Our target is the glycine cleavage system H protein, the lipoyl-bearing carrier that shuttles intermediates between the enzymes that break down glycine. The site of interest is a patch of strands and adjoining loops, where acidic side chains lie next to nonpolar ones.

Here is the target sequence: MLAPPRTHEHSGATMPSPSTCRYTDSHEWFLPEGDTVKVGITQFAANELTDITFVGMKPAGTAVSSGSSLGEVESVKTTSDIYSVLAGTIVEINAAAANDPSLLNSDPFGKGWLVKLKVSDTTALTRLMDSATYDAKHPVD

We start from this helical minibinder of 83 residues: PIDPEALYRRMRDAAENGASPAELRQIVADFRQLKKEITDSGFDLSKLLHGKAESLPPEERERYRRMLIEMLPNYAIIVRALQ

A model of the two together, with the target as the first chain:
């Protein structure tokens, strides 16, 4: 009889989408952090794209309108635009994700973040899905 | 239809030696079109990348897998040169 596991060694099992984020039907997440909003893609989106091979965000300093593209993510299969529900300005791009796009597959809510936006009005976030609603619509498994 | 081996060589040469912005843009467009053509035909490039493209004979599977693996960093160099 095999010994029972003694630790919580956990490797990439399905995790709920973070409750601190708000979610879109196009699979972006938005996380307010002080006077900026961090943006990335969900685990569901990363799984649908499969192997992500290139991340190309518009440069810091770019002003974006609500609904405009922040840039592109490419996988072995396709290219997908990443959209912002918020009007604002890109103030930071994640160089680590640009240098290692597989971070979007392995850690989309952590190391795989894409941009930080400076935003004057975050009220649009209150109309987005919370994590429970998003995960019910887009189960990862 | 785009010839994958010809594009592989164009990408390698451009990444190693540089190319005009017009040629770099054309390589980007051709790579995106090739991925679309292959995907539209029903062939799964993700399976190829992971050595699981069982519709191909083993020698072809490994040959095209290696080509794809080499194309990806060269593509990234090319796109960054345009930014």
């Amino acid at each position: 009889m095999l010994a029972p596991p003694r630790t919580h060694e956990h490797s990439g099992a399905t995790m709920p989408s973070p409750s601190t984020c708000r979610y879109t039907d196009s699979h972006e997440w938005f996380l307010p952090e002080g006077d900026t909003v961090k943006v990335g893609i969900t685990q569901f989106a990363a799984n649908e794209l499969t192997d992500i091979t290139f991340v190309g965000m518009k440069p810091a300093g770019t002003a974006v309108s609500s609904g405009s593209s922040l840039g592109e993510v490419e996988s072995v299969k396709t290219t997908s635009d990443i959209y912002s529900v918020l009007a604002g300005t890109i103030v930071e791009i994640n160089a680590a994700a640009a240098n290692d796009p597989s971070l979007l597959n392995s850690d989309p809510f952590g190391k795989g973040w894409l941009v930080k936006l400076k935003v004057s009005d975050t009220t649009a976030l209150t109309r987005l899905m919370d994590s429970a609603t998003y995960d019910a619509k887009h189960p990862v498994d | 239809p785009i010839d994958p081996e010809a594009l592989y060589r164009r990408m390698r040469d451009a990444a190693e030696n540089g190319a005009s912005p017009a040629e770099l843009r054309q390589i980007v467009a051709d790579f995106r079109q090739l991925k679309k053509e292959i995907t539209d035909s029903g062939f799964d490039l993700s399976k190829l990348l992971h050595g699981k493209a069982e519709s191909l004979p083993p020698e072809e599977r490994e040959r095209y897998r290696r080509m794809l693996i080499e194309m990806l960093p060269n593509y990234a160099i090319i796109v960054r040169a345009l930014q």

All the structures and effects on binding described here come from a structure prediction model, and none from an experiment.

At the outset, the binder's second helix supplies positive charge. Its Arg32 forms salt bridges with target Glu72 and Glu74, and its Lys35 also pairs with Glu74. From the third helix, Ser46, Leu49 and His50 gather around target Asp51, while Leu45 rests on target Val76. The fourth helix lays Leu72 against target Thr53, and Tyr75, Ala76 and Val79 against target Phe54, while its Arg80 hydrogen-bonds to the backbone of target Ala98.

Each candidate carries one substitution in the binder and is compared with the best design so far, which we call the template.

We begin with Lys47Ala, in the third helix, which is expected to hurt. The lysine has no lasting contact with the target, yet with alanine the model cannot place the binder reliably. Losing positive charge near an acidic site might matter, but the contacts give no explanation. The starting design remains the template.

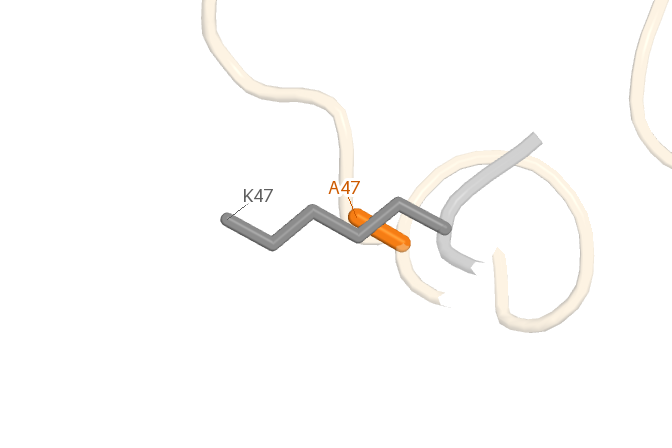
Lys47Ala is shown with the old side chain in gray and the new one in orange; target residues are blue in these close-ups, though none is near enough to appear here. Here and below, any dashes link polar atoms that lie close in one sampled model; the description keeps to bonds found in a majority of the models.

Pro21Val, in the second helix, is predicted to bind far worse. This proline also makes no consistent contact with the target, and the candidate has no dependable binding arrangement. The cause may lie in how the proline shapes the binder's own fold.

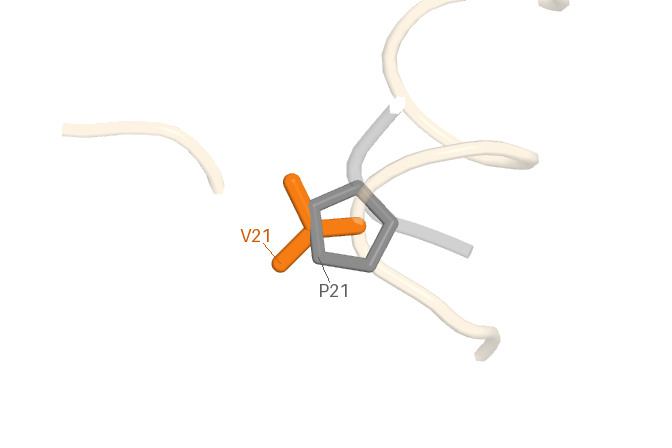
Pro21Val appears with no target residue close enough to draw.

With His50Ser, in the third helix, the design is much less likely to bind, by the model. The histidine both hydrogen-bonds to target Asp51 and presses against it, whereas serine leaves the binder's placement uncertain. Serine can donate a hydrogen bond too, but it probably lacks the reach and surface of the ring.

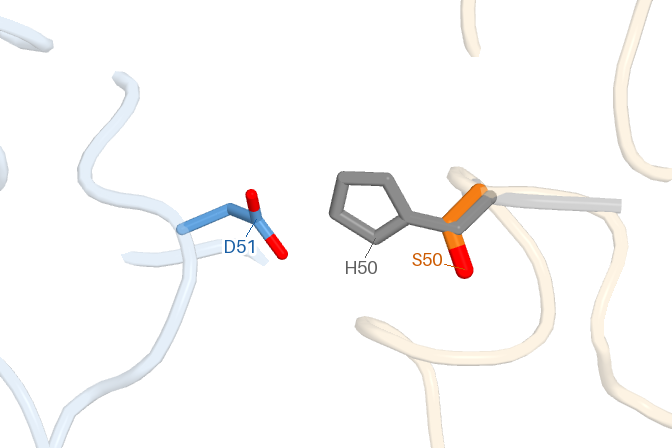
His50Ser is laid onto the template's pose beside target Asp51.

In the fourth helix, Ala76Val is predicted to destabilize the complex severely. The alanine's methyl group sits against target Phe54, and with valine no convincing complex emerges. Valine branches right beside the backbone, so it may crowd a spot where the helix passes close to the target.

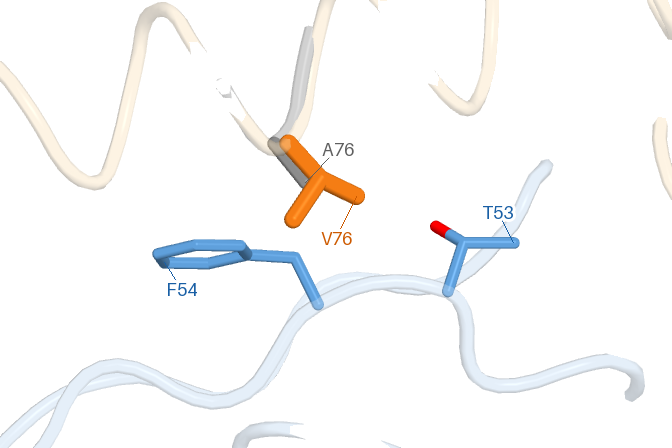
Ala76Val is shown with target Thr53 and Phe54.

Next comes Thr39Val, in the second helix, and it is expected to help. The threonine only grazes target Lys77, while the valine settles against it. These side chains have nearly the same shape, with a methyl replacing a hydroxyl, and the extra nonpolar surface plausibly suits the lysine's long hydrocarbon stem. This candidate becomes the template.

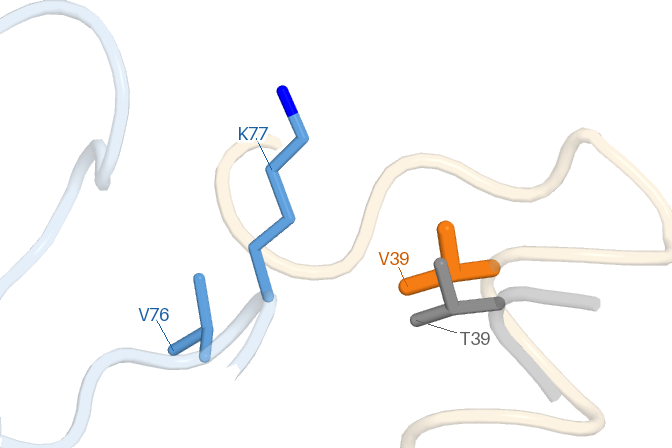
Thr39Val is shown with target Val76 and Lys77.

Asn74Asp, in the fourth helix, is expected to hurt badly. The asparagine has no regular partner on the target, but aspartate leaves the model unsure where the binder belongs. Contacts do not account for this, although repulsion between the added negative charge and the acidic site is one possibility.

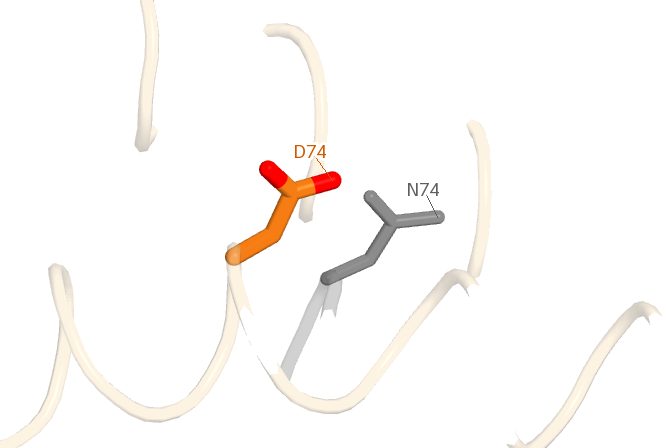
Asn74Asp appears without target residues, since none lies close enough.

Further along that helix, Val79Ser makes the design far less likely to bind, by the model. The valine leans on target Phe54, and the serine candidate finds no well-defined position. A polar hydroxyl is probably a poor replacement for hydrocarbon beside that aromatic ring, so the template stands.

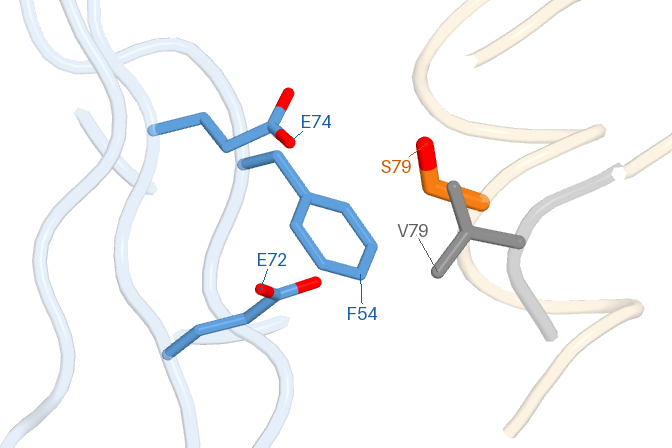
Val79Ser is shown with target Phe54, Glu72 and Glu74.

Back in the third helix, Ser46His is predicted to bind much worse. In the current template the serine hydrogen-bonds to target Thr50 and Asp51; with histidine, the docking becomes unreliable. A compact hydroxyl seems to fit against this loop in a way that a bulky ring cannot.

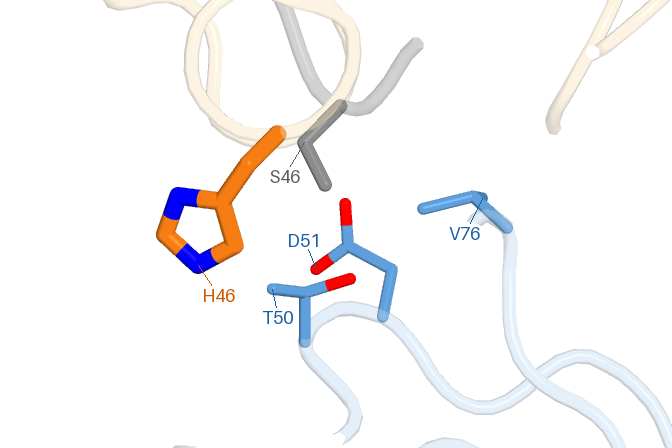
Ser46His is shown with target Thr50, Asp51 and Val76.

Now take Val79Ala, which is predicted to stabilize the complex. Alanine keeps the fourth helix's contact with target Phe54, and binder Arg80 now lies against that residue too, although binder Ser46 loses its hydrogen bond to target Thr50. A smaller side chain may let the helix settle differently. Since serine is also small and fared badly, staying nonpolar appears to matter, as may alanine's preference for helices. We carry Val79Ala forward alongside Thr39Val.

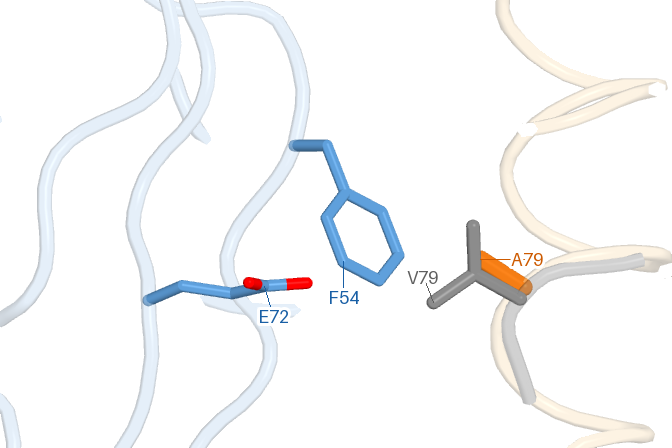
Val79Ala is shown with target Phe54 and Glu72.

Tyr64Gly, earlier in the fourth helix, is predicted to bind better and joins the template. Neither residue holds a steady contact with the target, so the interface does not explain the gain. Glycine usually weakens a helix, which makes this a result to be cautious about generalizing.

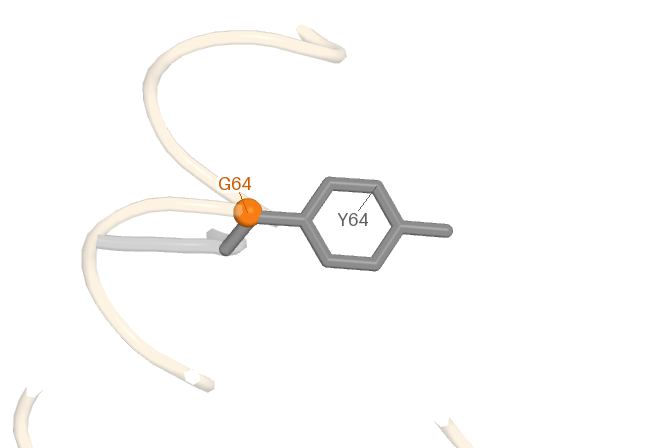
Tyr64Gly appears with no target residue within drawing range.

At the binder's C-terminal tip, Gln83Leu leaves predicted binding about the same. The glutamine brushes target Gly56 and Met57, and the leucine makes firmer contact with Gly56. A nonpolar contact at a potentially mobile chain end may be worth little, and we keep the glutamine.

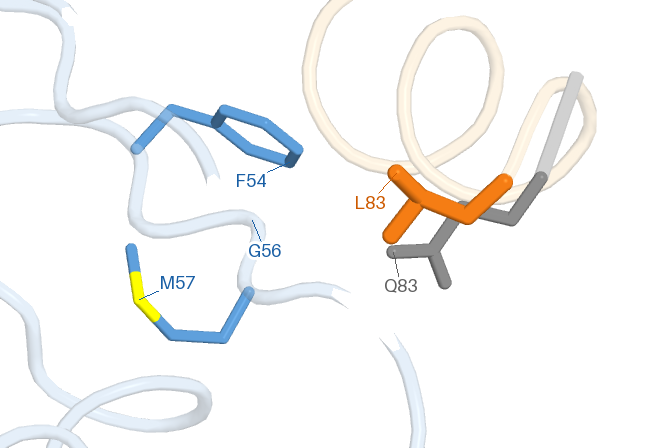
Gln83Leu is shown with target Phe54, Gly56 and Met57.

Ala76Ile, in the fourth helix, is expected to hurt a great deal. Where alanine meets target Phe54, isoleucine meets target Pro101 instead. Together with the valine result, this suggests that there is little room here for a larger, branched side chain, however hydrophobic it is.

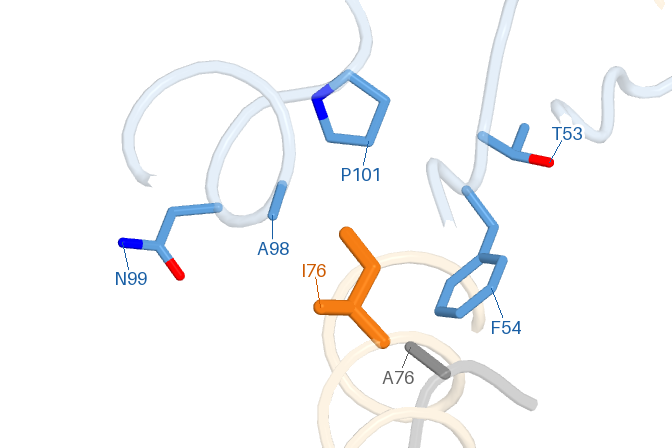
Ala76Ile is shown with target Thr53, Phe54, Ala98, Asn99 and Pro101.

Lys35Glu reverses a charge in the second helix and is predicted to destabilize the complex greatly. The lysine forms a salt bridge with target Glu74, hydrogen-bonds to the backbone of target Ser75 and lies along target Val76. With glutamate, the model reaches no trustworthy arrangement. The likely reason is that it sets one acid against another while removing a hydrogen bond donor.

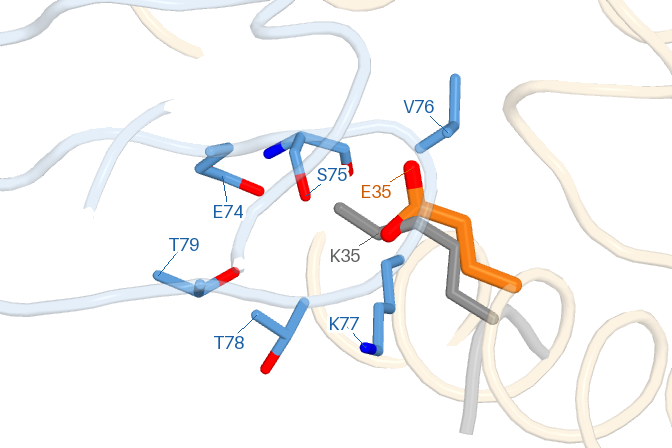
Lys35Glu is laid onto the template's pose beside target residues Glu74 through Thr79.

With Pro73Ala, in the fourth helix, the design is more likely to bind, by the model. Neither side chain engages the target consistently, so any explanation is indirect. Proline lacks the backbone amide hydrogen used in helical hydrogen bonds, and alanine may steady the stretch that presents binder Leu72, Tyr75 and Ala76. This candidate is our new template.

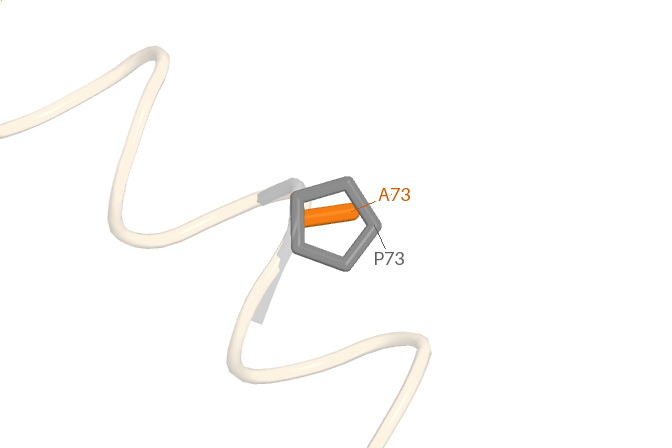
Pro73Ala appears with no target residue near enough to include.

Leu49Phe, in the third helix, is predicted to bind worse. The phenylalanine keeps leucine's contact with target Asp51 and also reaches target Val76, but the effects spread. Binder Lys35 loses its contact with that valine, binder Arg32 loses its salt bridge to target Glu74, and binder Tyr75 moves its hydrogen bond from target Glu74 to Glu72. The ring apparently gains local packing at its neighbors' expense, so leucine stays.

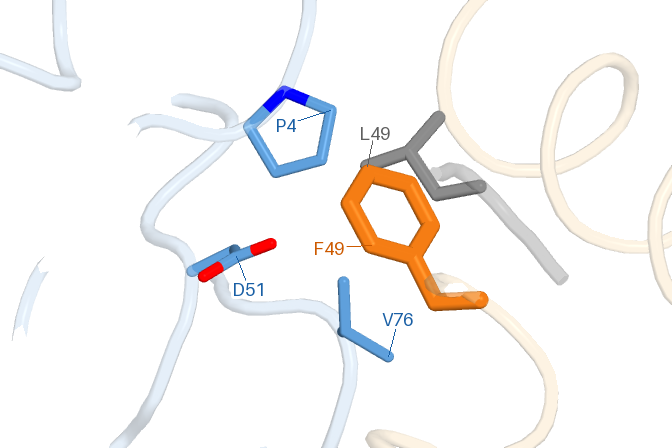
Leu49Phe is shown with target Pro4, Asp51 and Val76.

In the same helix, Leu45Val is expected to make little difference. Both side chains rest on target Val76, which suggests that this nonpolar contact tolerates a somewhat shorter residue. The template keeps its leucine.

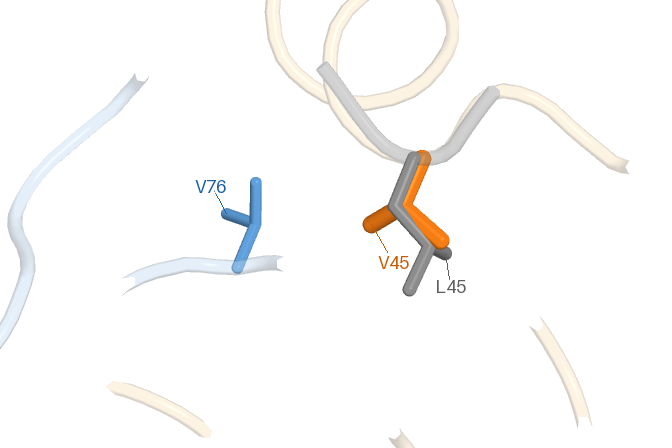
Leu45Val is shown with target Val76.

Then there is Leu49Lys, which is far less likely to bind, by the model. The leucine lies against target Asp51, and although lysine could in principle form a salt bridge there, the binder's position becomes doubtful. Taken with the phenylalanine result, this suggests that leucine's size and nonpolar shape matter more than a matching charge.

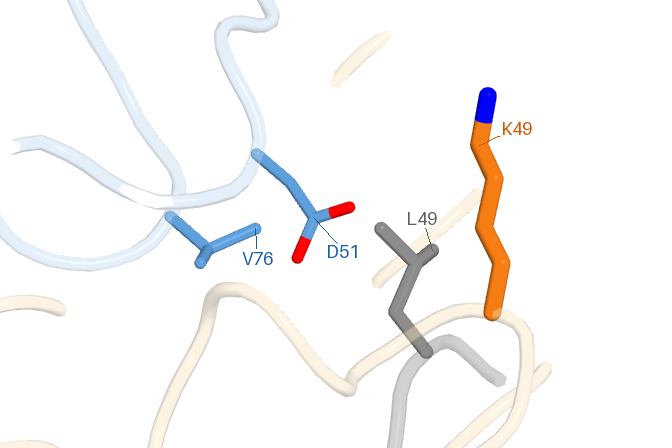
Leu49Lys is laid onto the template's pose beside target Asp51 and Val76.

Leu72Gln, in the fourth helix, is predicted to destabilize the complex sharply. Glutamine still touches target Thr53, as leucine does, but binder Lys35 loses its packing against target Val76. A polar amide may suit the threonine's methyl group less well, though such modest contact changes hardly explain so large an effect. The substitution is dropped.

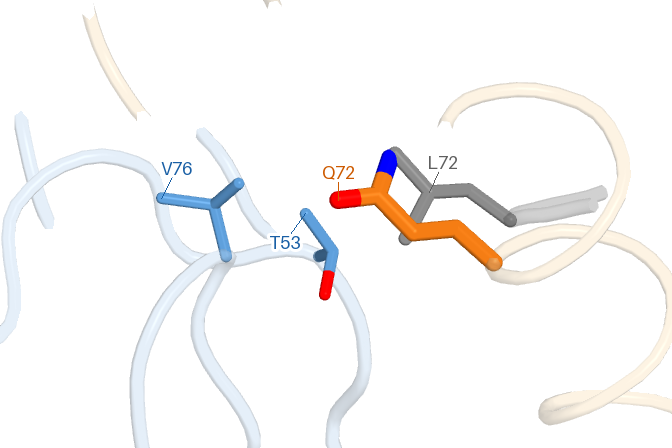
Leu72Gln is shown with target Thr53 and Val76.

The best design overall therefore combines Thr39Val, Tyr64Gly, Pro73Ala and Val79Ala. It is predicted to bind far better than the starting design, and the model is confident of its interface.

Here is its sequence: PIDPEALYRRMRDAAENGASPAELRQIVADFRQLKKEIVDSGFDLSKLLHGKAESLPPEERERGRRMLIEMLANYAIIARALQ

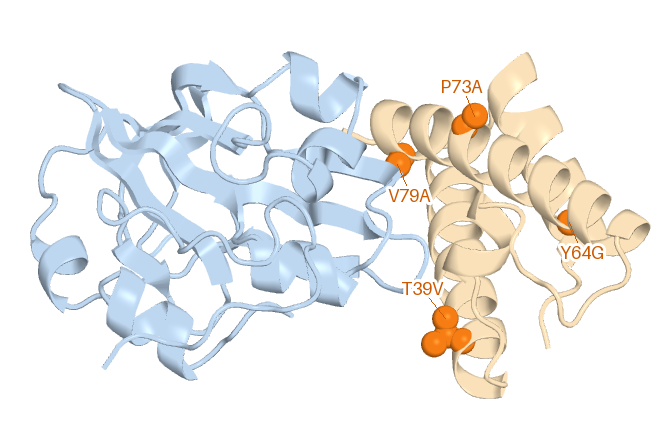
The whole final complex shows the target in pale blue and the binder in pale orange, with the side chains that differ from the start as orange spheres.

So what does this target want from a binder? On the second helix, the predictions favor long, positively charged side chains. Binder Arg32 pairs with target Glu72 and Glu74 and, in the final design, hydrogen-bonds to target Thr79, while binder Lys35 engages target Glu74, Ser75 and Val76. Nearby, a nonpolar valine at binder position 39 suits target Lys77.

Around target Asp51, they favor a small hydrogen bond donor at binder position 46, leucine at 49 and histidine at 50. Either leucine or valine serves at binder position 45, against target Val76.

Along the strands, they favor binder Leu72 on target Thr53, and small, nonpolar alanines at binder positions 76 and 79 over target Phe54. Binder Tyr75 and Arg80 also cover that phenylalanine, with the tyrosine hydrogen-bonding to target Glu74, although no candidate tests these two or Arg32. Away from the contacts, the model prefers Pro21, Lys47, Gly64 and Ala73 in the binder, for reasons that remain uncertain.

Finally, the predictions argue against negative charge at binder positions 35 and 74, extra bulk at 46, 49 and 76, a shorter side chain at 50, and polar replacements at 49, 72 and 79.